Scientist: Which surface does the binder cover on this target, a DUF7344 domain-containing protein from Natrinema?

Colleague: A mostly helical patch of hydrophobic side chains bordered by arginines. Every structure and outcome here is computed, with each change judged from a predicted interface rather than measured.

Scientist: The target sequence is MTHQDGASSEAQPVIDRSLAALSDPYRRSVCRYAMRTQTTRLDHAEIADYIVDRASPADDLDRRTVATELRHLHLPKLEDAGLLEYERDSGVVHADRERIADRLERLRATIAELQDVSIDR

The starting design, an 83-residue minibinder, is MLNDNEKADSLFDIIDIGFDVLIQSYKFYEKNPDDKEAKELYLYVKDLFARFLEKYFKGELDEKELKEAIKAFKEKKKKLKKQ

Folding the sequences together gives this model.
Amino acid sequence: MTHQDGASSEAQPVIDRSLAALSDPYRRSVCRYAMRTQTTRLDHAEIADYIVDRASPADDLDRRTVATELRHLHLPKLEDAGLLEYERDSGVVHADRERIADRLERLRATIAELQDVSIDR
Amino acid sequence: MLNDNEKADSLFDIIDIGFDVLIQSYKFYEKNPDDKEAKELYLYVKDLFARFLEKYFKGELDEKELKEAIKAFKEKKKKLKKQ
């Protein structure tokens, strides 16, 4: 979903980085966790625990796989979108509730613009 | 009275299903560009999602409206799964 390179720019709406980052349910769970906690300094392992603990038993999630994807895919993508800061070497995540809320509020406008950016090529 | 955790959970409950249905409706419309129903469904989901986010951040979203929105999204998701 988030493969916008501009090669077919007329056919692709302008996609906000936050919209692309939040299209994945695990990345949304990271942001949900960050907004639920009282601290702005989080550890990637506690985020992985949160994701696994919220999962349905039918999902059969492997904690090691989730932790690996967080470190190498999801946290970097969230940082690139400006939703958090991620110190890869330490596994520390810096997340600010107010910043996340601000990005989510802007998401409303981005979604509305998808409607206005004609998809009727 | 909802505390901060309950407010975050309410927001992300809508965001989770809103994204799920938005992406599915877009993919269906993309595959069926001449289908008026597919276009109308996609535009409806976009509008619904944007309006609920607006109400949430204005503090105007009550518990009944939240439940109705989630139900509406689930019904649209169910329709899309049959495609």
């Amino acid at each position: 979903m988030t493969h916008q390179d501009g090669a077919s720019s007329e056919a692709q709406p302008v996609i906000d980085r936050s919209l692309a980052a939040l299209s994945d349910p695990y990345r949304r769970s990271v942001c949900r966790y960050a907004m639920r906690t009282q601290t702005t300094r989080l550890d990637h392992a506690e985020i992985a625990d949160y994701i696994v603990d919220r999962a349905s038993p039918a999902d059969d999630l492997d904690r090691r796989t989730v932790a690996t994807e967080l470190r190498h895919l999801h946290l970097p993508k969230l940082e690139d979108a400006g939703l958090l800061e991620y110190e890869r070497d330490s596994g520390v995540v810096h997340a600010d509730r107010e910043r996340i809320a601000d990005r989510l509020e802007r998401l409303r406008a981005t979604i509305a613009e998808l409607q206005d950016v004609s998809i009727d090529r | 009275m909802l505390n901060d955790n309950e407010k975050a959970d309410s927001l992300f409950d809508i965001i989770d299903i809103g994204f799920d249905v938005l992406i599915q409706s877009y993919k269906f419309y993309e595959k069926n560009p001449d289908d008026k129903e597919a276009k109308e469904l996609y535009l409806y989901v976009k509008d619904l999602f944007a309006r609920f986010l607006e109400k949430y951040f204005k503090g105007e979203l009550d518990e009944k409206e939240l439940k109705e929105a989630i139900k509406a999204f689930k019904e649209k998701k169910k329709k899309l799964k049959k495609q």

Each step mutates the baseline, meaning the best binder so far. Is F12Y with D47W and A50G likely to strengthen binding?

Colleague: No, it probably weakens it greatly. In the baseline, binder Phe12 sits among target Arg28, Cys31, Arg32, Met35 and Leu104, binder Ala50 touches target Ile111 and Ala112, and binder Asp47 has no steady partner. The variant cannot be placed reliably. A buried hydroxyl or a helix-loosening glycine could be responsible.

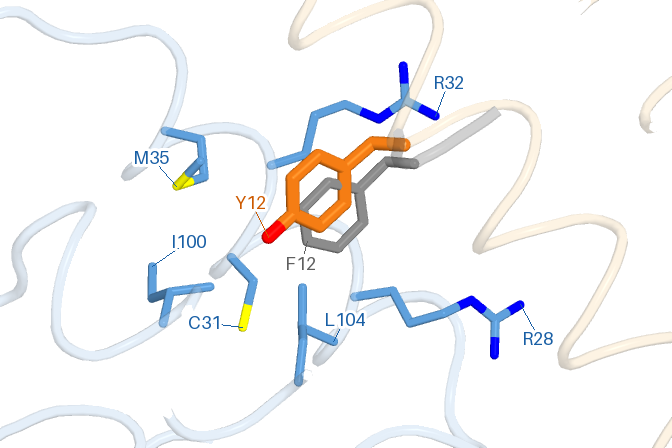
F12Y near target Cys31, Met35 and Leu104, with the old side chain gray, the new one orange and target residues blue. Throughout, dashed lines are the polar contacts of just the one model drawn; some don't hold up in repeat predictions, and the text doesn't count them.

Scientist: What happens to binding with D9H and K46R?

Colleague: It likely drops sharply, and again no dependable pose emerges. Binder Asp9 normally forms salt bridges with target Arg32 and Arg36, which histidine is ill suited to replace. Binder Lys46, which hydrogen-bonds to the backbone of target Leu114, changes too, so the cause stays open.

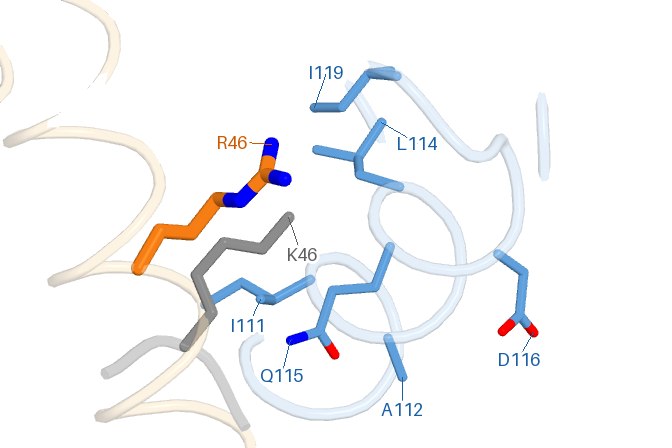
K46R near target Ile111, Leu114 and Gln115.

Scientist: What do I15F and L53F do to binding?

Colleague: They are predicted to weaken it greatly. Binder Phe15 adds contacts with target Leu22 and Leu107, but binder Phe53 and the neighboring Phe19 both lose that Leu107. The added rings may crowd an already filled surface.

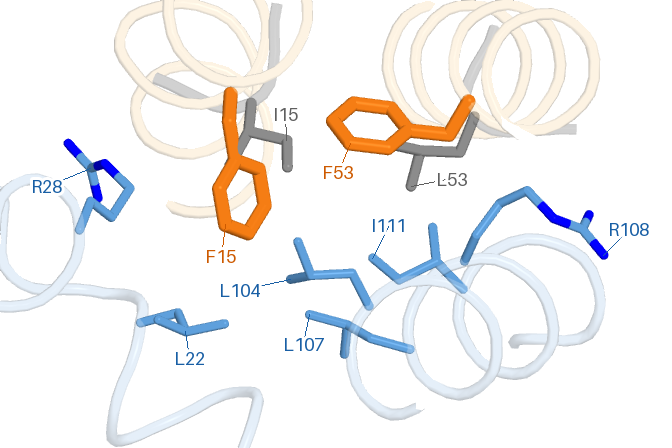
I15F and L53F among target Leu22, Leu104, Leu107 and Arg108.

Scientist: Would swapping the baseline for the D16H, F57L variant improve binding?

Colleague: No, it is a large predicted setback. Binder Asp16 pairs with target Arg28 and Arg32, whereas histidine merely rests against Arg28, and the pose shifts. Binder Leu57 keeps the phenylalanine's partners, so the lost charge seems the likelier cause.

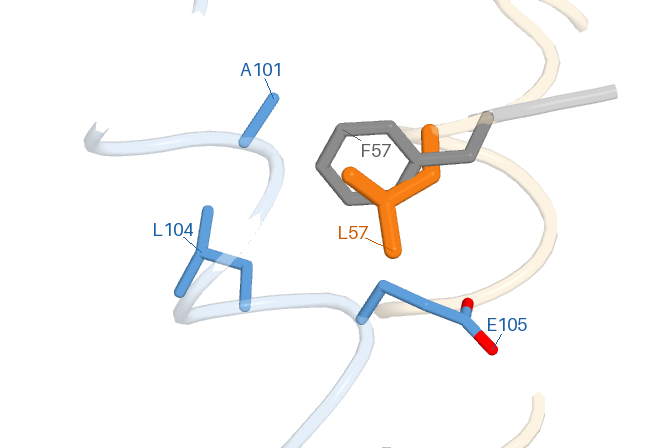
F57L beside target Ala101, Leu104 and Glu105.

Scientist: How do A8I and Y26R alter the interaction?

Colleague: The modelled interaction is enhanced. In the binder's first helix, Ile8 keeps alanine's contact with target Met35 and also reaches target Arg36. Binder Tyr26 only grazes the target's tail, while arginine hydrogen-bonds to the backbone of target Gln115. Either could help, and both enter the baseline.

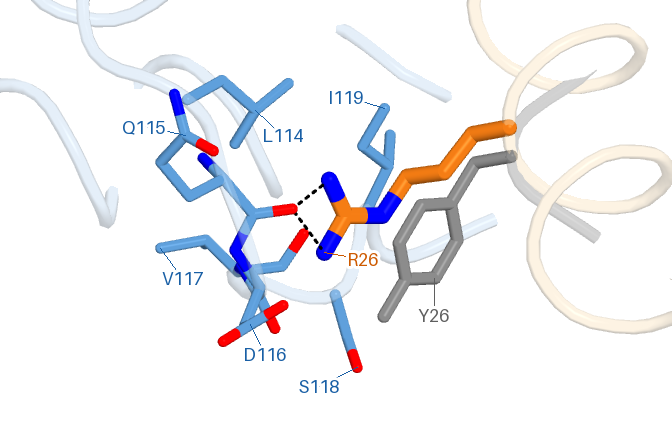
Y26R beside target residues Leu114 to Ile119.

Scientist: After F12W, A50V and F57Y, how well does this binder bind?

Colleague: Probably better than before. Binder Trp12 keeps the phenylalanine's packing partners and adds target Leu22 and Ile100, suggesting there was room for a larger ring. On the second helix, binder Val50 extends from target Ala112 to Arg108 and Ile111, while binder Tyr57 retains only target Glu105. The credit cannot be divided, and all three are carried forward.

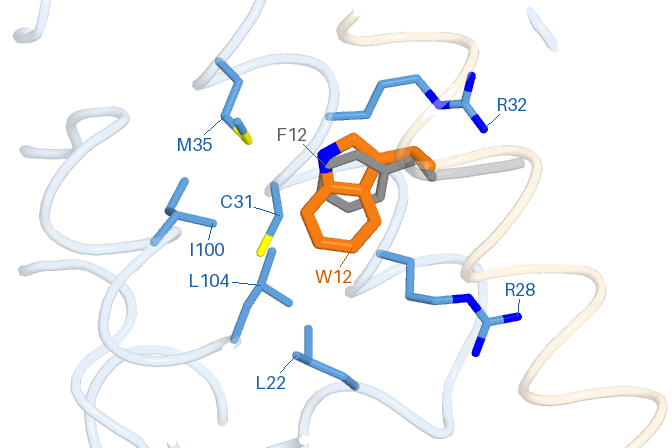
F12W among target Leu22, Cys31, Met35, Ile100 and Leu104.

Scientist: Is F19Y with L22R likely to strengthen binding?

Colleague: No, it probably weakens it severely. Binder Phe19 lies against target Leu19, Leu22 and Leu107, and binder Leu22 against target Ile111. The variant docks differently, with its tyrosine hydrogen-bonding to target Asp24 and its arginine pairing with target Glu69. The original hydrophobic site may be inhospitable to these polar groups.

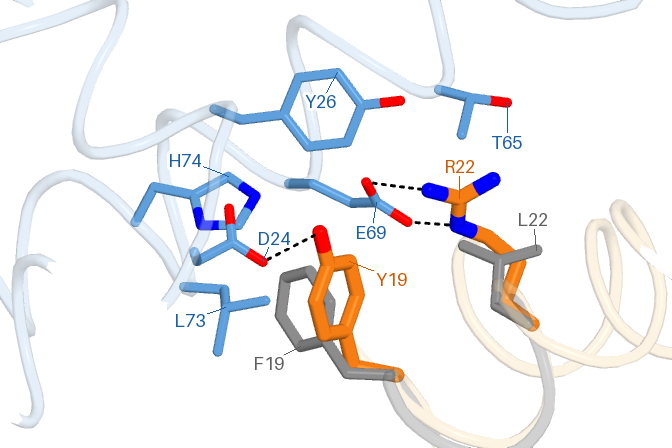
F19Y and L22R near target Asp24, Glu69 and His74, with the old binder overlaid on the variant's pose.

Scientist: What happens to binding with D4E, E30Q and L80F?

Colleague: It likely goes down. Binder Glu4 preserves the salt bridge to target Arg97, binder Gln30 slips off target Val117, and binder position 80 has no steady contact either way. Such small changes explain little.

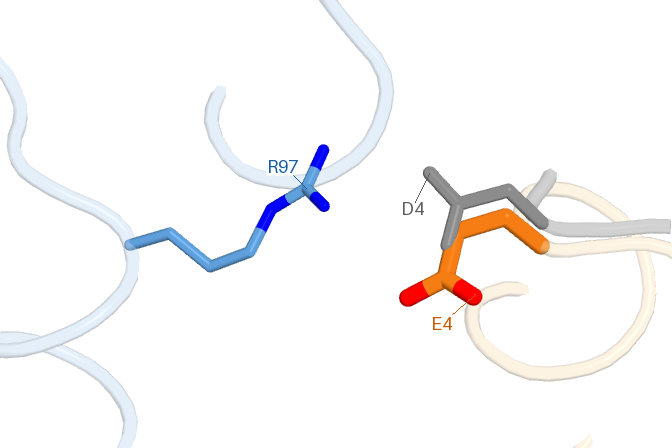
D4E beside target Arg97.

Scientist: What do F19I and E30Q do to binding?

Colleague: They are expected to weaken it. Binder Ile19 loses the ring's contacts with target Ser23 and Leu107, and binder Gln30 leaves target Val117. Isoleucine is hydrophobic but may be too short to span this patch.

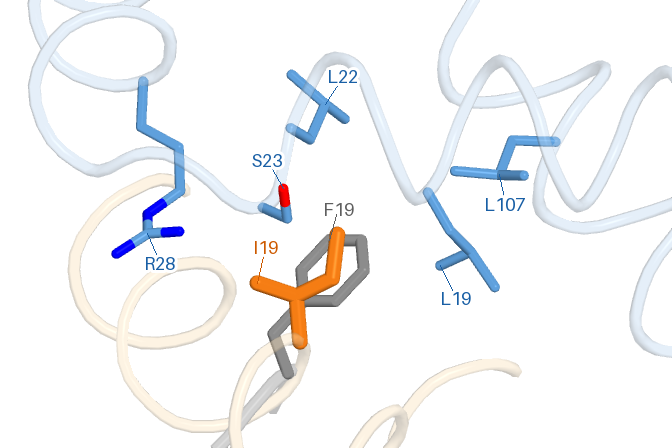
F19I among target Leu19, Leu22, Ser23, Arg28 and Leu107.

Scientist: Would the I17L, E30Q variant improve on the baseline?

Colleague: No, the prediction is a lateral change, so the baseline stays. Binder position 17 has no steady target contact, and here binder Gln30 remains on target Val117. That suggests the accompanying mutations mattered more in the previous two steps.

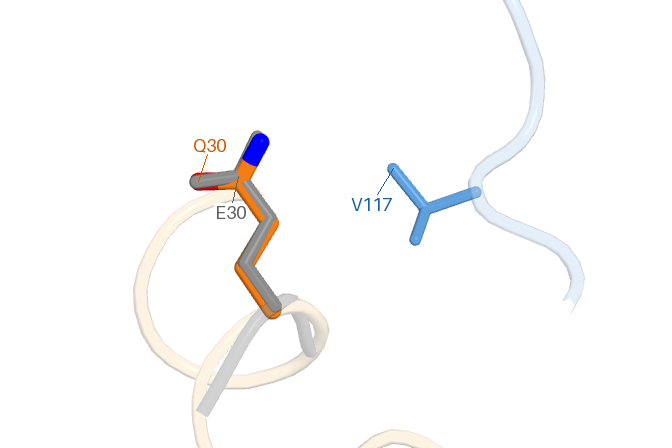
E30Q beside target Val117.

Scientist: How do E30D and K46R alter the interaction?

Colleague: The modelled interaction is greatly diminished. The shorter binder Asp30 loses target Val117, as does binder Tyr29, and binder Trp12 loses target Ile100. Binder Arg46 keeps its hydrogen bond to target Leu114 and adds contact with Ile111. K46R appears in both this setback and an earlier one, which makes it suspect, though its contacts don't show why.

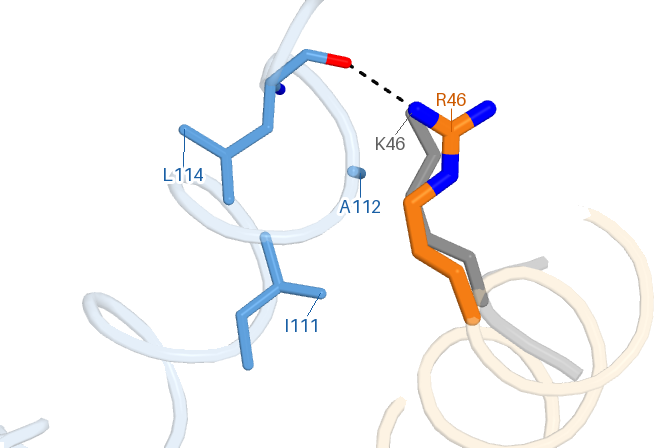
K46R beside target Ile111, Ala112 and Leu114.

Scientist: After W12F, F19I and F49L, how well does it bind?

Colleague: Probably less well than before. Binder Phe12 gives up target Leu22 and Ile100, and binder Ile19 keeps only target Leu19 and Leu22. Binder Leu49 still touches target Ile111. Shrinking the central side chains plausibly leaves the site underfilled.

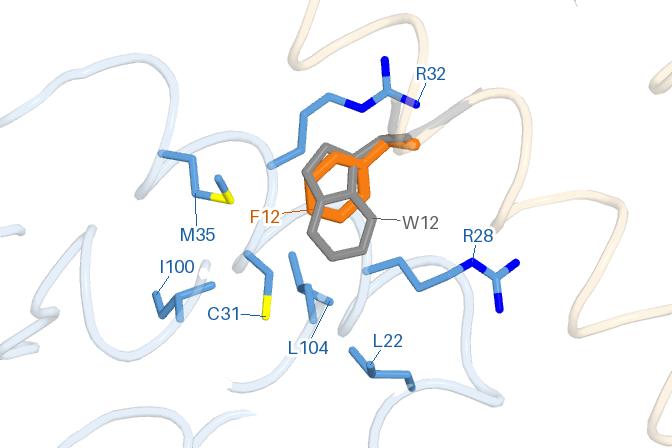
W12F among target Leu22, Met35, Ile100 and Leu104.

Scientist: Is W12V with D16K and Y42Q likely to strengthen binding?

Colleague: No, it probably weakens it greatly, and no trustworthy placement is found. Valine offers little of binder Trp12's bulk, and lysine brings positive charge where binder Asp16 pairs with target Arg28 and Arg32. Either could be disruptive. Binder Tyr42 only brushes the target in the baseline.

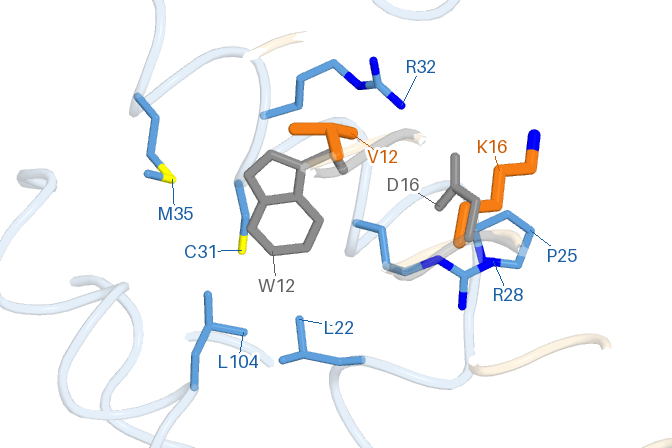
W12V and D16K near target Arg28, Arg32 and Met35, with the variant overlaid on the baseline's pose.

Scientist: What happens to binding with W12F and E30F?

Colleague: It likely goes down. Binder Phe30 keeps target Val117 and adds Ser118, but binder Phe12 again misses target Leu22 and Ile100. That recurring loss supports a preference for tryptophan, although W12F never appears alone.

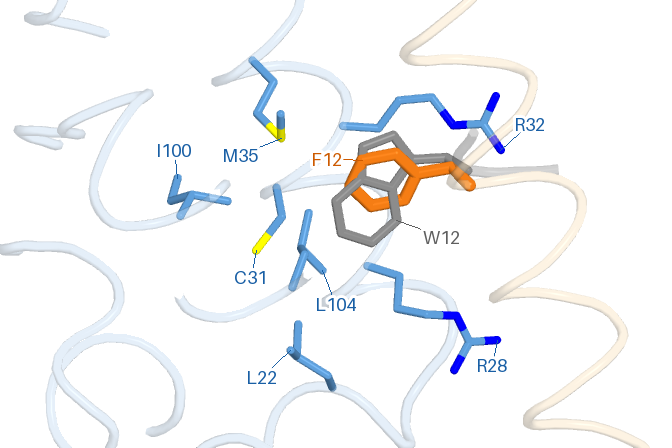
W12F among target Leu22, Cys31, Ile100 and Leu104.

Scientist: What do D4E, L22F and E37D do to binding?

Colleague: They are predicted to weaken it greatly. Binder Glu4 still pairs with target Arg97, binder Phe22 still touches target Ile111, and binder position 37 has no steady partner. However, binder Trp12 loses target Ile100 and binder Phe19 loses target Ser23. The bulkier ring may disturb the packing, though D4E also featured in an earlier setback.

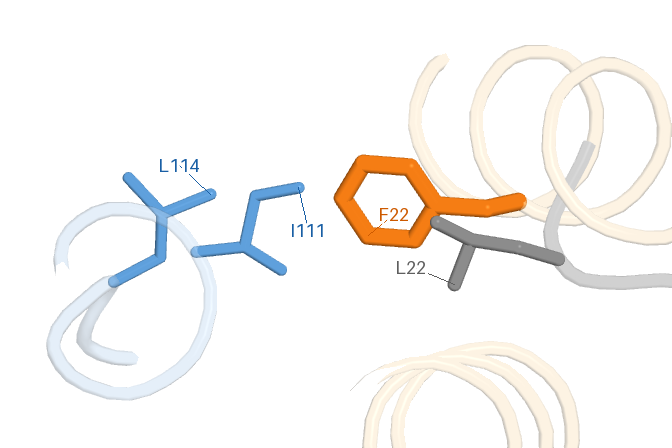
L22F beside target Ile111 and Leu114.

Scientist: Would the K31Q, E40K variant improve on the baseline?

Colleague: No, it is predicted to be a sideways move and is not kept. Neither binder position has a steady target contact before or after, which may explain the tolerance. Binder Lys39 picks up target Asp116 without evident benefit.

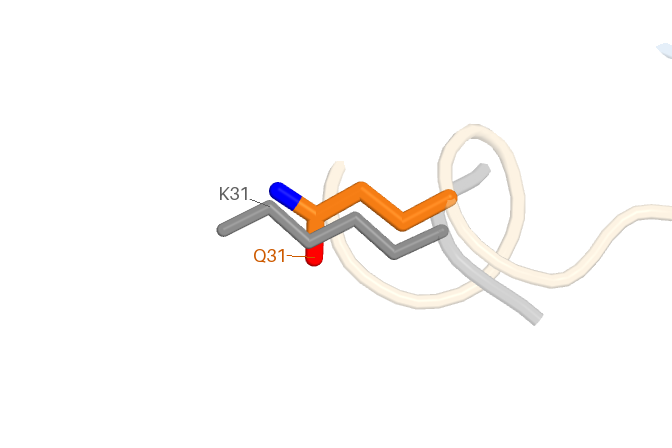
K31Q, with no target residue close enough to be drawn.

Scientist: How do I8Y and F19I alter the interaction?

Colleague: The modelled interaction is greatly diminished. Binder Tyr8 keeps target Met35 but trades Arg36 for Arg97, and binder Ile19 loses target Ser23, Arg28 and Leu107. Every variant carrying F19I fares worse, and the tyrosine may add to the cost here.

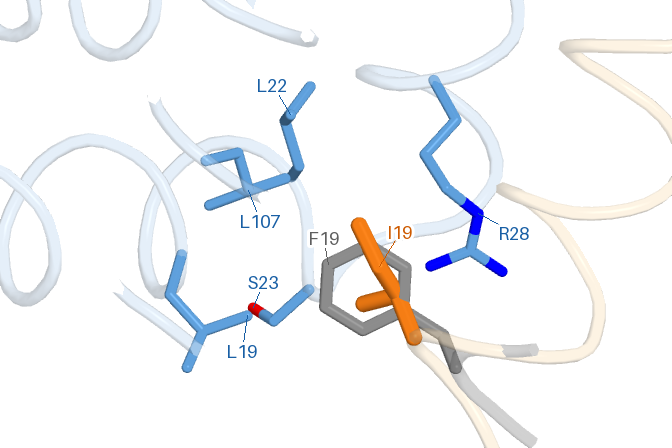
F19I among target Leu19, Leu22, Ser23, Arg28 and Leu107.

Scientist: Which design comes out best overall?

Colleague: The one carrying A8I, F12W, Y26R, A50V and F57Y. It is predicted to bind far better than the starting design, with a confidently modelled interface. Its sequence is MLNDNEKIDSLWDIIDIGFDVLIQSRKFYEKNPDDKEAKELYLYVKDLFVRFLEKYYKGELDEKELKEAIKAFKEKKKKLKKQ

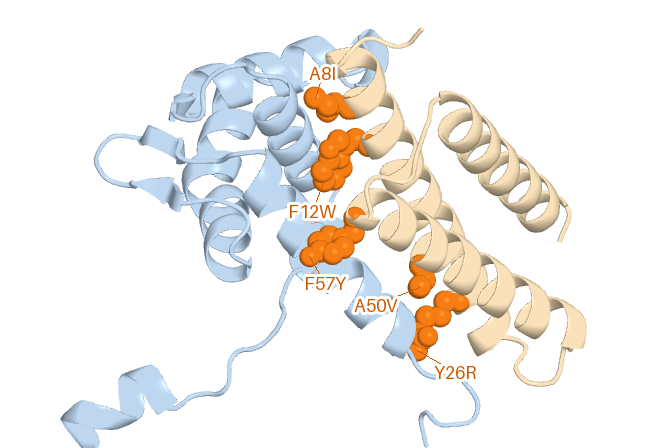
The final complex, with the target pale blue, the binder pale orange and side chains that differ from the start as orange spheres.

Scientist: So what does this target want from a binder?

Colleague: The predictions favor a hydrophobic center on the binder's first helix: tryptophan at position 12, reaching target Leu22 and Ile100, and phenylalanine at 19, spanning target Leu19 to Leu107. Around it they favor aliphatic side chains at binder positions 8, 15, 22, 50 and 53. Binder aspartates at 4, 9, 13 and 16 complement target Arg97, Arg36, Arg32 and Arg28, while binder Arg26 and Lys46 hydrogen-bond to the backbone of the target's tail.

They disfavor shrinking the central rings or adding hydroxyls to them, crowding their aliphatic neighbors with aromatics, removing the negative charge at binder positions 9 or 16, and arginine at 22 or 46. Since the mutations come in groups, each individual preference remains an inference.